Engineer: A tyrosine on one of the target's helices meets both antibody chains in the starting model. The target is an outer membrane efflux protein from Bacteroides oleiciplenus YIT 12058, possibly just one domain of it.

Target sequence: MYSEIEQAVADMNGQADEFYQADRQEEAMKIAHQLNLRKYEEGLVSAIDLHTSANRLMQARAEKLNARLKYSLKKRLVNYYKGEPFIGE

Starting antibody Fv: VH: EVQLLESGGDLIQPGGSLRLSCAASGVDFDLLYMSWVRQAPGKGLEWVSIIIPGGSTYYADSVKGRFTISRDNSKNTLYLQMHSLRAEDTAVYYCARVSALLSIIVWGKGTTVTVSS VL: DIVMTQSPSFLSASVGDRVTITCRASQGNSLGLAWYQQKPGKAPKLLIQAALILQSGVPSRFSGSGSGTEFTLTISSLQPEDFATYYCQQGYGNSLTFGQGTKVEIK

The predicted pose of the binder on its target:
Amino acid sequence: MYSEIEQAVADMNGQADEFYQADRQEEAMKIAHQLNLRKYEEGLVSAIDLHTSANRLMQARAEKLNARLKYSLKKRLVNYYKGEPFIGE
Amino acid sequence: EVQLLESGGDLIQPGGSLRLSCAASGVDFDLLYMSWVRQAPGKGLEWVSIIIPGGSTYYADSVKGRFTISRDNSKNTLYLQMHSLRAEDTAVYYCARVSALLSIIVWGKGTTVTVSS
Amino acid sequence: DIVMTQSPSFLSASVGDRVTITCRASQGNSLGLAWYQQKPGKAPKLLIQAALILQSGVPSRFSGSGSGTEFTLTISSLQPEDFATYYCQQGYGNSLTFGQGTKVEIK
């Protein structure tokens, strides 16, 4: 029972770290794409370069969403075990 | 829209303790980057502390060991527990929501802490 | 740690003037640079993120430039509501560092 809670908390914290990494990556790709848009408007980069940074941003957004959803599931499991130890006893 | 409201500022003697609170609105509070920033009267902005997703905390050297940042995710509330207060801790304390690139995107209105004998 | 130095510390200007504020960092930018405006008695407001990106609702007379260790905030034609204190700020690791501020006053 308490070992299950300890493992669930460790899994939740591990998933929060994955979210933290994905969040930073998504923000970095967002800024890179915004700068490429500005450079494209000035004629300094190609449409291919703009498309590439847009795709990287889309990929980073998907990874961030996935990490957020996984964290939410792990958090719900922790909350379930905190309520269940009194019931399962 | 996320809004931040600080409270708990007071007049206190050197060596005293005080806990600041920051009420936040919005969702997914436990995945936000939240920070405290202070400003002494007539002085510039000074970063104090940050808590990141997963609960890791970081502090400015000037407050390390004396201040503790924490949060209660069920109440959407950020805290700053201050101990061993000194005159140089006198400031307006701002609660801040921080982006993943460490820019402050939302500022609270501030709460005033005065440390004086 | 990063040391952020703004120049000038004070600036006296007239409405319509072009105003330039410089921010120098002791180390290269790892997370980008932000600019804030603060009016007396108010909390600061984010103007520019990532040295160059103007935030929504910020007038187009504000612009940012620079990279590496030197950054500039420019106000192309100063307006009465622009008299304020301006701060640069950089994040590094999980720490934030502010410049000392530049107060822009009416001449």

Analyst: That is Tyr20, in a helical site mixing hydrophobic and charged side chains. All structures and binding effects here are model predictions, and experiments might disagree. Numbering is sequential along each chain. Binder residues carry VH or VL, and the rest are the target's. Each step is compared with the reference, the best design so far.

Engineer: We begin with VH p.Leu31Ile/VL p.Leu52Ile. VH Leu31 rests against Phe19, Arg68 and Tyr71, and VL Leu52 against Leu35. What happens?

Analyst: The predicted effect is negative, and the model cannot place the binder reliably. Isoleucine branches closer to the backbone and may fit less well, though either mutation could be responsible.

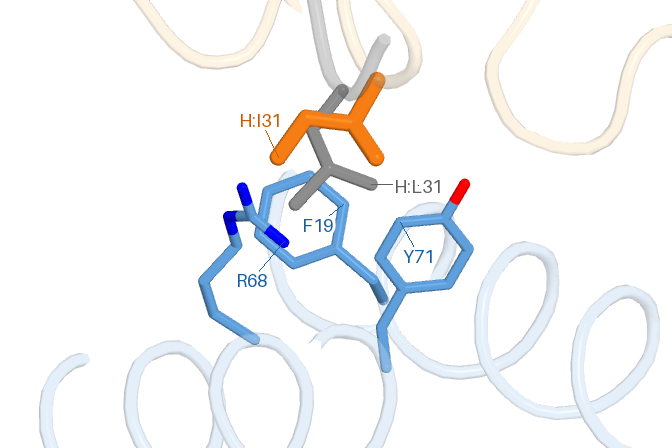
VH p.Leu31Ile beside Phe19, Arg68 and Tyr71, with the old side chain gray, the new one orange and target residues blue. Dashes in these pictures mark polar contacts in a single prediction; some don't hold up in repeat predictions, and the text doesn't count them.

Engineer: What about VH p.Ile52Phe, where the isoleucine lies against Tyr20?

Analyst: The predicted effect is positive, making this the reference. VH Phe52 keeps that contact, and its ring probably offers the tyrosine a broader surface. VL Leu31 now reaches Ile31, while VL Asn94 loses its hydrogen bond to Tyr20.

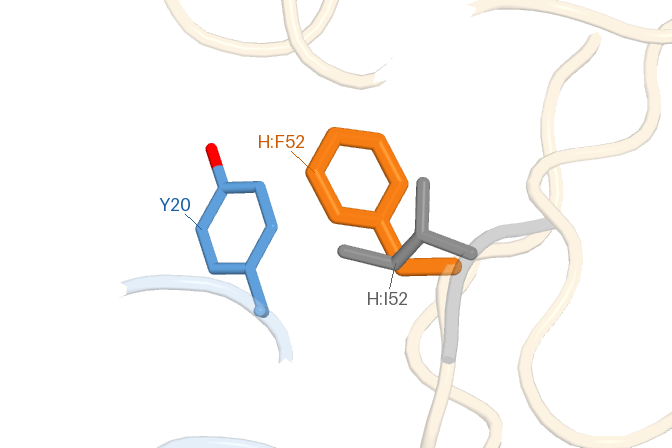
VH p.Ile52Phe beside Tyr20.

Engineer: Next is VH p.Leu32Pro/p.Ala100Ser. VH Leu32 has no stable target contact, and VH Ala100 sits against Asp23 and Arg24.

Analyst: Here the predicted effect is strongly negative, with no dependable pose. Proline might distort CDR-H1, or a hydroxyl might be awkward in the alanine's space. The pair doesn't tell us which.

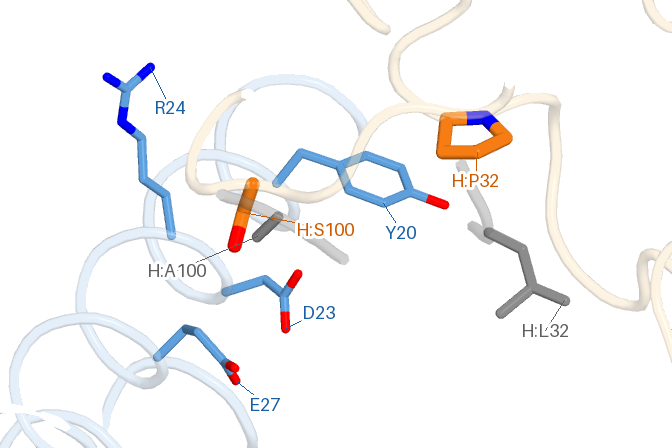
VH p.Leu32Pro/p.Ala100Ser with Tyr20, Asp23, Arg24 and Glu27.

Engineer: And VH p.Pro53Ile/p.Gly54Ser? In the reference, the proline only grazes Ala16 and Asp17, and the glycine Asn13 and Ala16.

Analyst: Their predicted effect is positive, and both carry forward. VH Ile53 nestles against Ala16, Phe19 and Tyr71, while VH Ser54 touches Asn13 and hydrogen-bonds to Asp17. Either addition could outweigh what VH Asp30 loses, its packing and hydrogen bond with Tyr71.

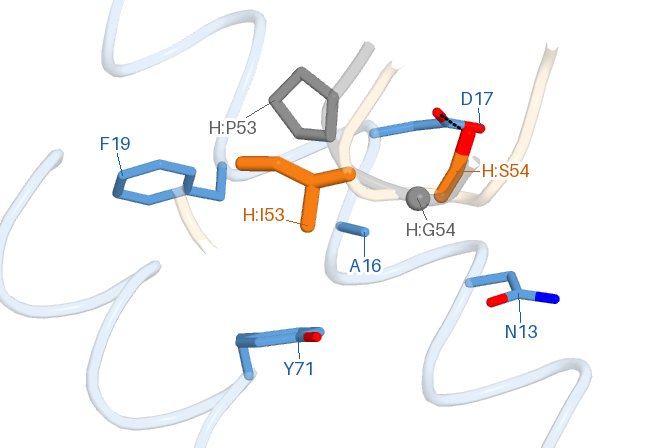
VH p.Pro53Ile/p.Gly54Ser with Asn13, Ala16, Asp17, Phe19 and Tyr71.

Engineer: Then comes VH p.Tyr33Lys/p.Ser54Thr. The tyrosine contacts Tyr20 and hydrogen-bonds to Asp23, and the serine has those links to Asn13 and Asp17.

Analyst: The pair has a large negative predicted effect. VH Lys33 touches Tyr20 but makes no salt bridge with Asp23, and VH Thr54 meets Asp17 without bonding. VH Ile53 trades Tyr71 for Tyr20, and VH Asp30 settles against Tyr71 and Lys75. Losing a ring and the hydrogen bonds to the aspartates plausibly explains the drop.

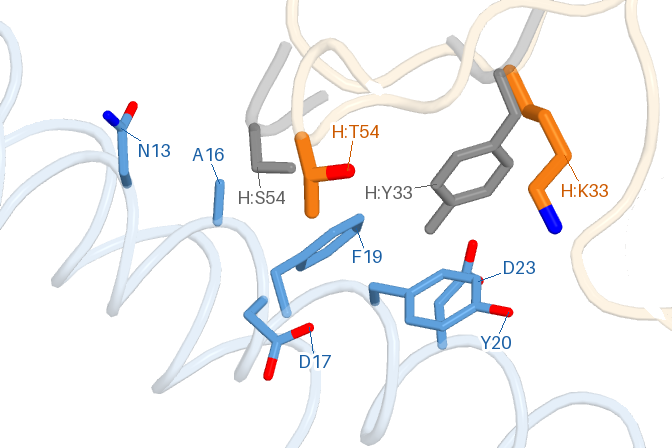
VH p.Tyr33Lys/p.Ser54Thr with Asn13, Ala16, Asp17, Phe19, Tyr20 and Asp23.

Engineer: How does VL p.Ile53Leu fare? That isoleucine leans on Leu35.

Analyst: The predicted effect is about neutral, so the reference stays. The leucine meets Ile31 and Gln34 instead, and VL Gln49 gains a hydrogen bond to Glu27. This patch seems to accept either hydrophobic shape.

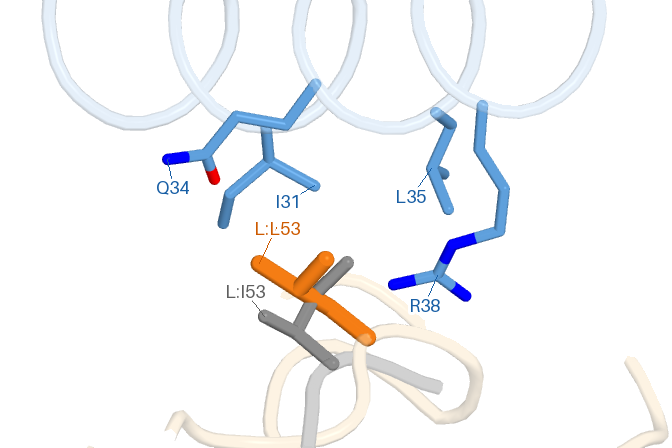
VL p.Ile53Leu with Ile31, Gln34, Leu35 and Arg38.

Engineer: Consider VH p.Asp30Lys. The aspartate forms a salt bridge with Lys75.

Analyst: Its predicted effect is sharply negative, and no trustworthy pose emerges. The mutation removes an attraction and would put like charges together, which is the likely cost.

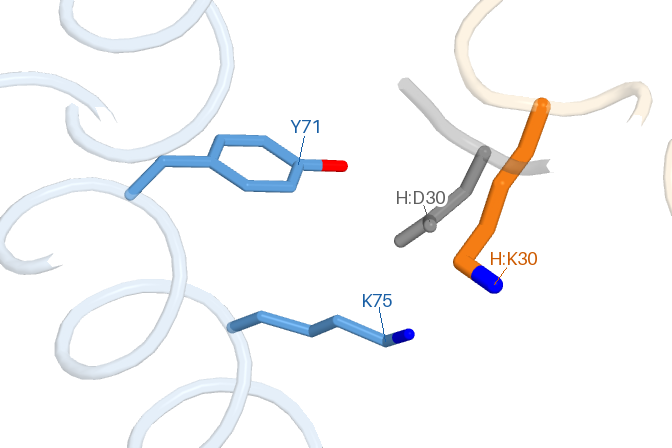
VH p.Asp30Lys near Tyr71 and Lys75.

Engineer: What of VH p.Asp28Tyr/p.Asp30Pro? These aspartates form salt bridges with Arg68 and Lys75, respectively.

Analyst: The predicted effect is negative by a wide margin. VH Tyr28 only brushes Arg68, and VH Pro30 hardly reaches Lys75. Neither offers a charge to this basic patch, and proline may also strain the loop. Their separate shares are unknown.

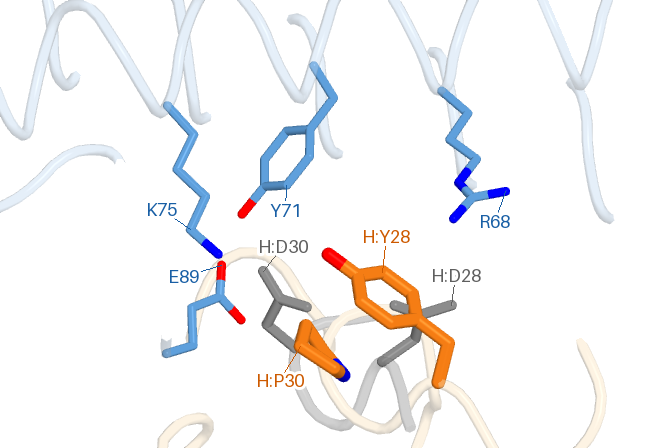
VH p.Asp28Tyr/p.Asp30Pro with Arg68, Tyr71, Lys75 and Glu89.

Engineer: Now VH p.Leu31His/p.Ser54Asn. The leucine lies among Phe19, Arg68 and Tyr71, and the serine touches Asn13 and bonds to Asp17.

Analyst: This gives a strongly negative predicted effect, and the placement becomes uncertain. A polar histidine may match those aromatic neighbours less well than leucine, or asparagine may be too long for the serine's spot.

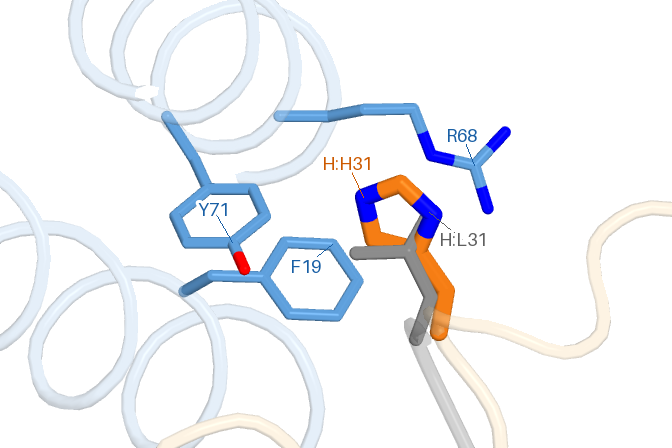
VH p.Leu31His with Phe19, Arg68 and Tyr71.

Engineer: Suppose we take VH p.Leu31Trp/p.Ala100Leu, with the leucine in that same cluster and the alanine against Asp23 and Arg24.

Analyst: The predicted effect is heavily negative, without a credible pose. Both replacements add bulk where the chains already meet, so crowding at either position is plausible.

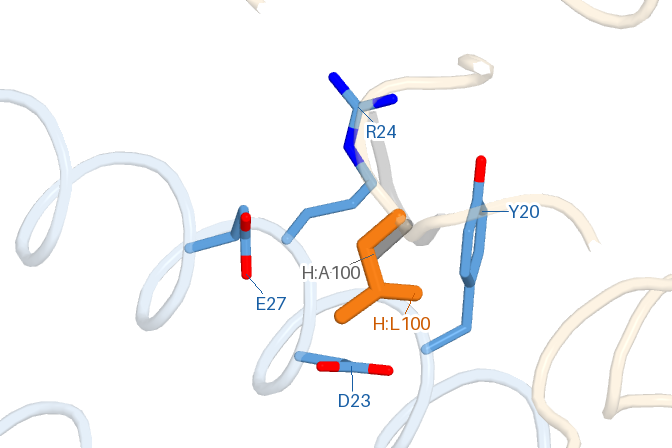
VH p.Ala100Leu, laid onto the earlier design's pose, with Tyr20, Asp23, Arg24 and Glu27.

Engineer: VH Leu102 makes only a glancing contact with Tyr20. What does VH p.Leu102Tyr do?

Analyst: It has a large negative predicted effect and leaves the complex poorly defined. So faint a contact doesn't explain that. Perhaps the leucine supports the shape of CDR-H3.

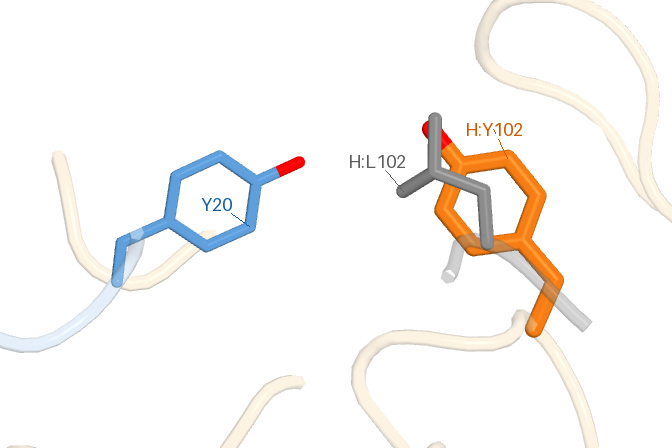
VH p.Leu102Tyr near Tyr20.

Engineer: And VH p.Ala100Gln alone, replacing the methyl group that meets Asp23 and Arg24?

Analyst: The predicted effect is strongly negative, and the model finds no convincing arrangement. Glutamine could in principle hydrogen-bond to those charged residues, but there may be no room for it against the helix.

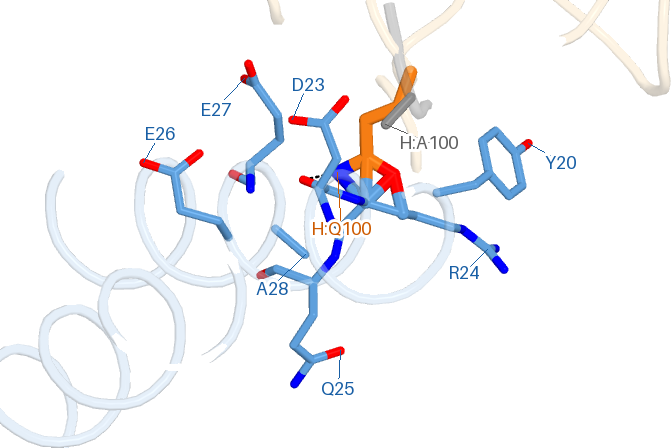
VH p.Ala100Gln with Tyr20 and the stretch from Asp23 to Ala28.

Engineer: What follows from VH p.Phe52Leu, given that the ring lies on Tyr20?

Analyst: A negative predicted effect. Leucine still contacts Tyr20, and VL Gln49 picks up a hydrogen bond to Glu27, but that doesn't compensate. Phenylalanine has outperformed both isoleucine and leucine, which suggests that the aromatic face matters.

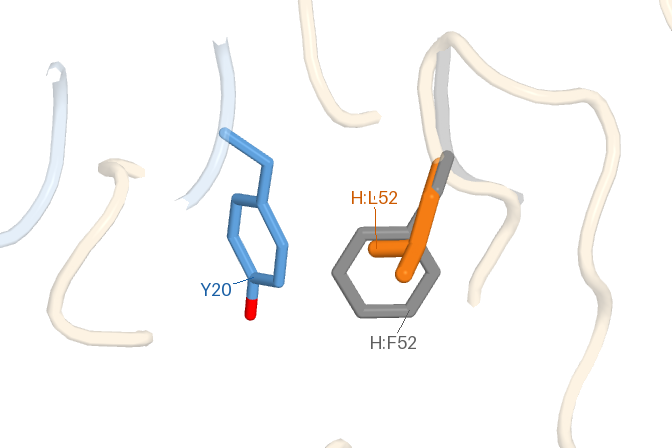
VH p.Phe52Leu beside Tyr20.

Engineer: Take VH p.Phe52Leu/VL p.Leu52Gly together. The original residues touch Tyr20 and Leu35, respectively.

Analyst: The predicted effect is negative, and this time large. VH Leu52 just skims Tyr20 and VL Gly52 has no lasting contact, although the VL Gln49 bond to Glu27 appears again. Since the VH mutation alone costs less, uncovering Leu35 or loosening the loop with glycine probably adds to the loss.

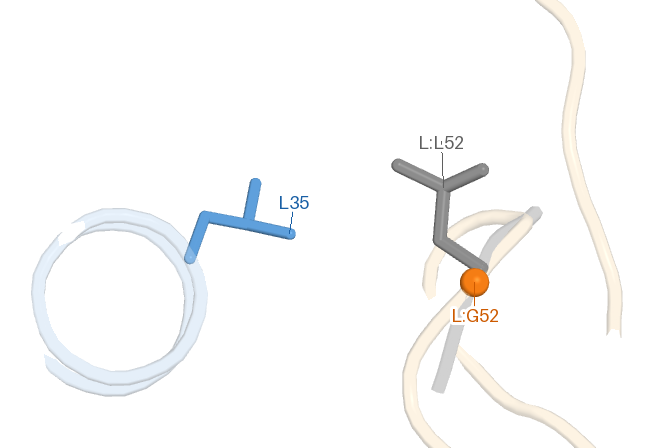
VL p.Leu52Gly beside Leu35.

Engineer: How about VH p.Asp30Asn/VL p.Leu52Met? The aspartate pairs with Lys75, and the leucine covers Leu35.

Analyst: Together their predicted effect is steeply negative, with no reliable pose. Asparagine keeps the aspartate's size but lacks its charge, consistent with the salt bridge mattering. The more flexible methionine could also contribute.

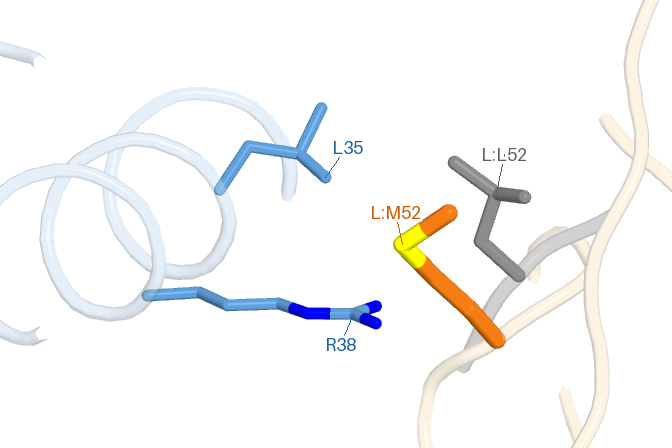
VL p.Leu52Met near Leu35 and Arg38.

Engineer: Next, VH p.Ile53Ala/p.Ile104Pro. VH Ile53 contacts Ala16, Phe19 and Tyr71, while VH Ile104 has no consistent target contact.

Analyst: The predicted effect is positive, and this becomes the reference. VH Ala53 scarcely touches Ala16, but VH Asp30 regains its packing and hydrogen bond with Tyr71, and VH Leu31 adds Ala16. The smaller residue may let CDR-H1 settle closer. VH Pro104 stays off the target but might stiffen CDR-H3, so neither mutation gets sole credit.

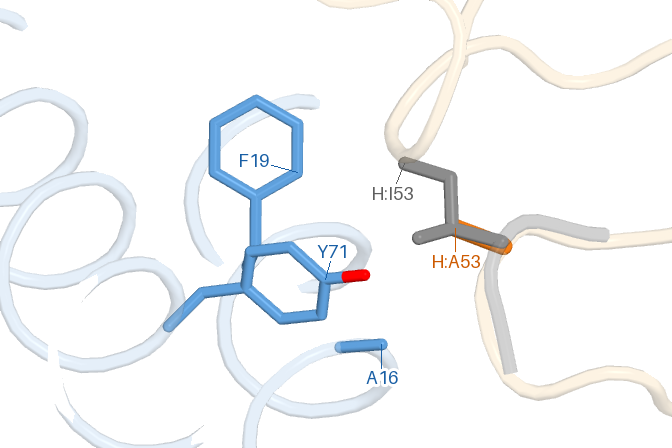
VH p.Ile53Ala with Ala16, Phe19 and Tyr71.

Engineer: What about VH p.Ala100Trp? The alanine now sits against Tyr20, Asp23 and Arg24.

Analyst: The predicted effect is strongly negative, and the pose is unresolved. As with glutamine, the larger side chain probably cannot fit this close to the helix.

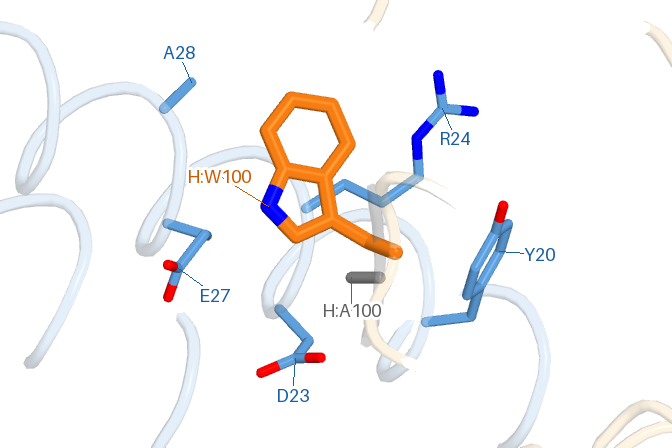
VH p.Ala100Trp with Tyr20, Asp23, Arg24, Glu27 and Ala28.

Engineer: Which design comes out best overall?

Analyst: The one carrying VH p.Ile52Phe/p.Pro53Ala/p.Gly54Ser/p.Ile104Pro, with VL unchanged. Its predicted effect relative to the start is strongly positive, and its modelled interface is confident.

Final sequence: VH: EVQLLESGGDLIQPGGSLRLSCAASGVDFDLLYMSWVRQAPGKGLEWVSIIFASGSTYYADSVKGRFTISRDNSKNTLYLQMHSLRAEDTAVYYCARVSALLSPIVWGKGTTVTVSS VL: DIVMTQSPSFLSASVGDRVTITCRASQGNSLGLAWYQQKPGKAPKLLIQAALILQSGVPSRFSGSGSGTEFTLTISSLQPEDFATYYCQQGYGNSLTFGQGTKVEIK

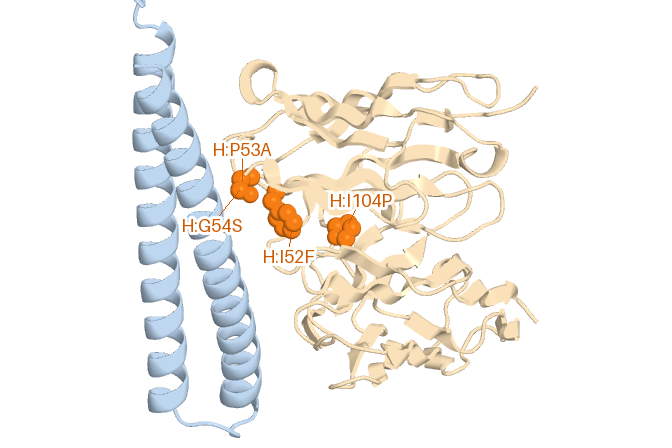
The whole final complex, with the target pale blue, the binder pale orange and side chains that differ from the start as orange spheres.

Engineer: So what does this target want from a binder?

Analyst: The predictions favor aromatic rings around Tyr20: VH Phe52, and VH Tyr33, which also bonds to Asp23. They favor an acidic VH Asp30 facing Lys75 and Tyr71, and a small VH Ala100 against Tyr20, Asp23 and Arg24. VH Leu31 fills the space among Ala16, Phe19, Arg68 and Tyr71, though it is only ever changed alongside other mutations.

Further along, VH Leu101 meets Glu27, and hydrophobic VL Leu31, Ala50, Leu52 and Ile53 cover the patch formed by Ile31, Gln34 and Leu35, with leucine doing about as well at VL 53. Small residues at VH 53 and 54 and proline at VH 104 belong to the best combination, but their individual value is unresolved.

The predictions argue against enlarging VH Ala100, removing or reversing the charge of VH Asp30, giving up the ring at VH 52, stripping VL Leu52 to glycine, and putting tyrosine at VH 102.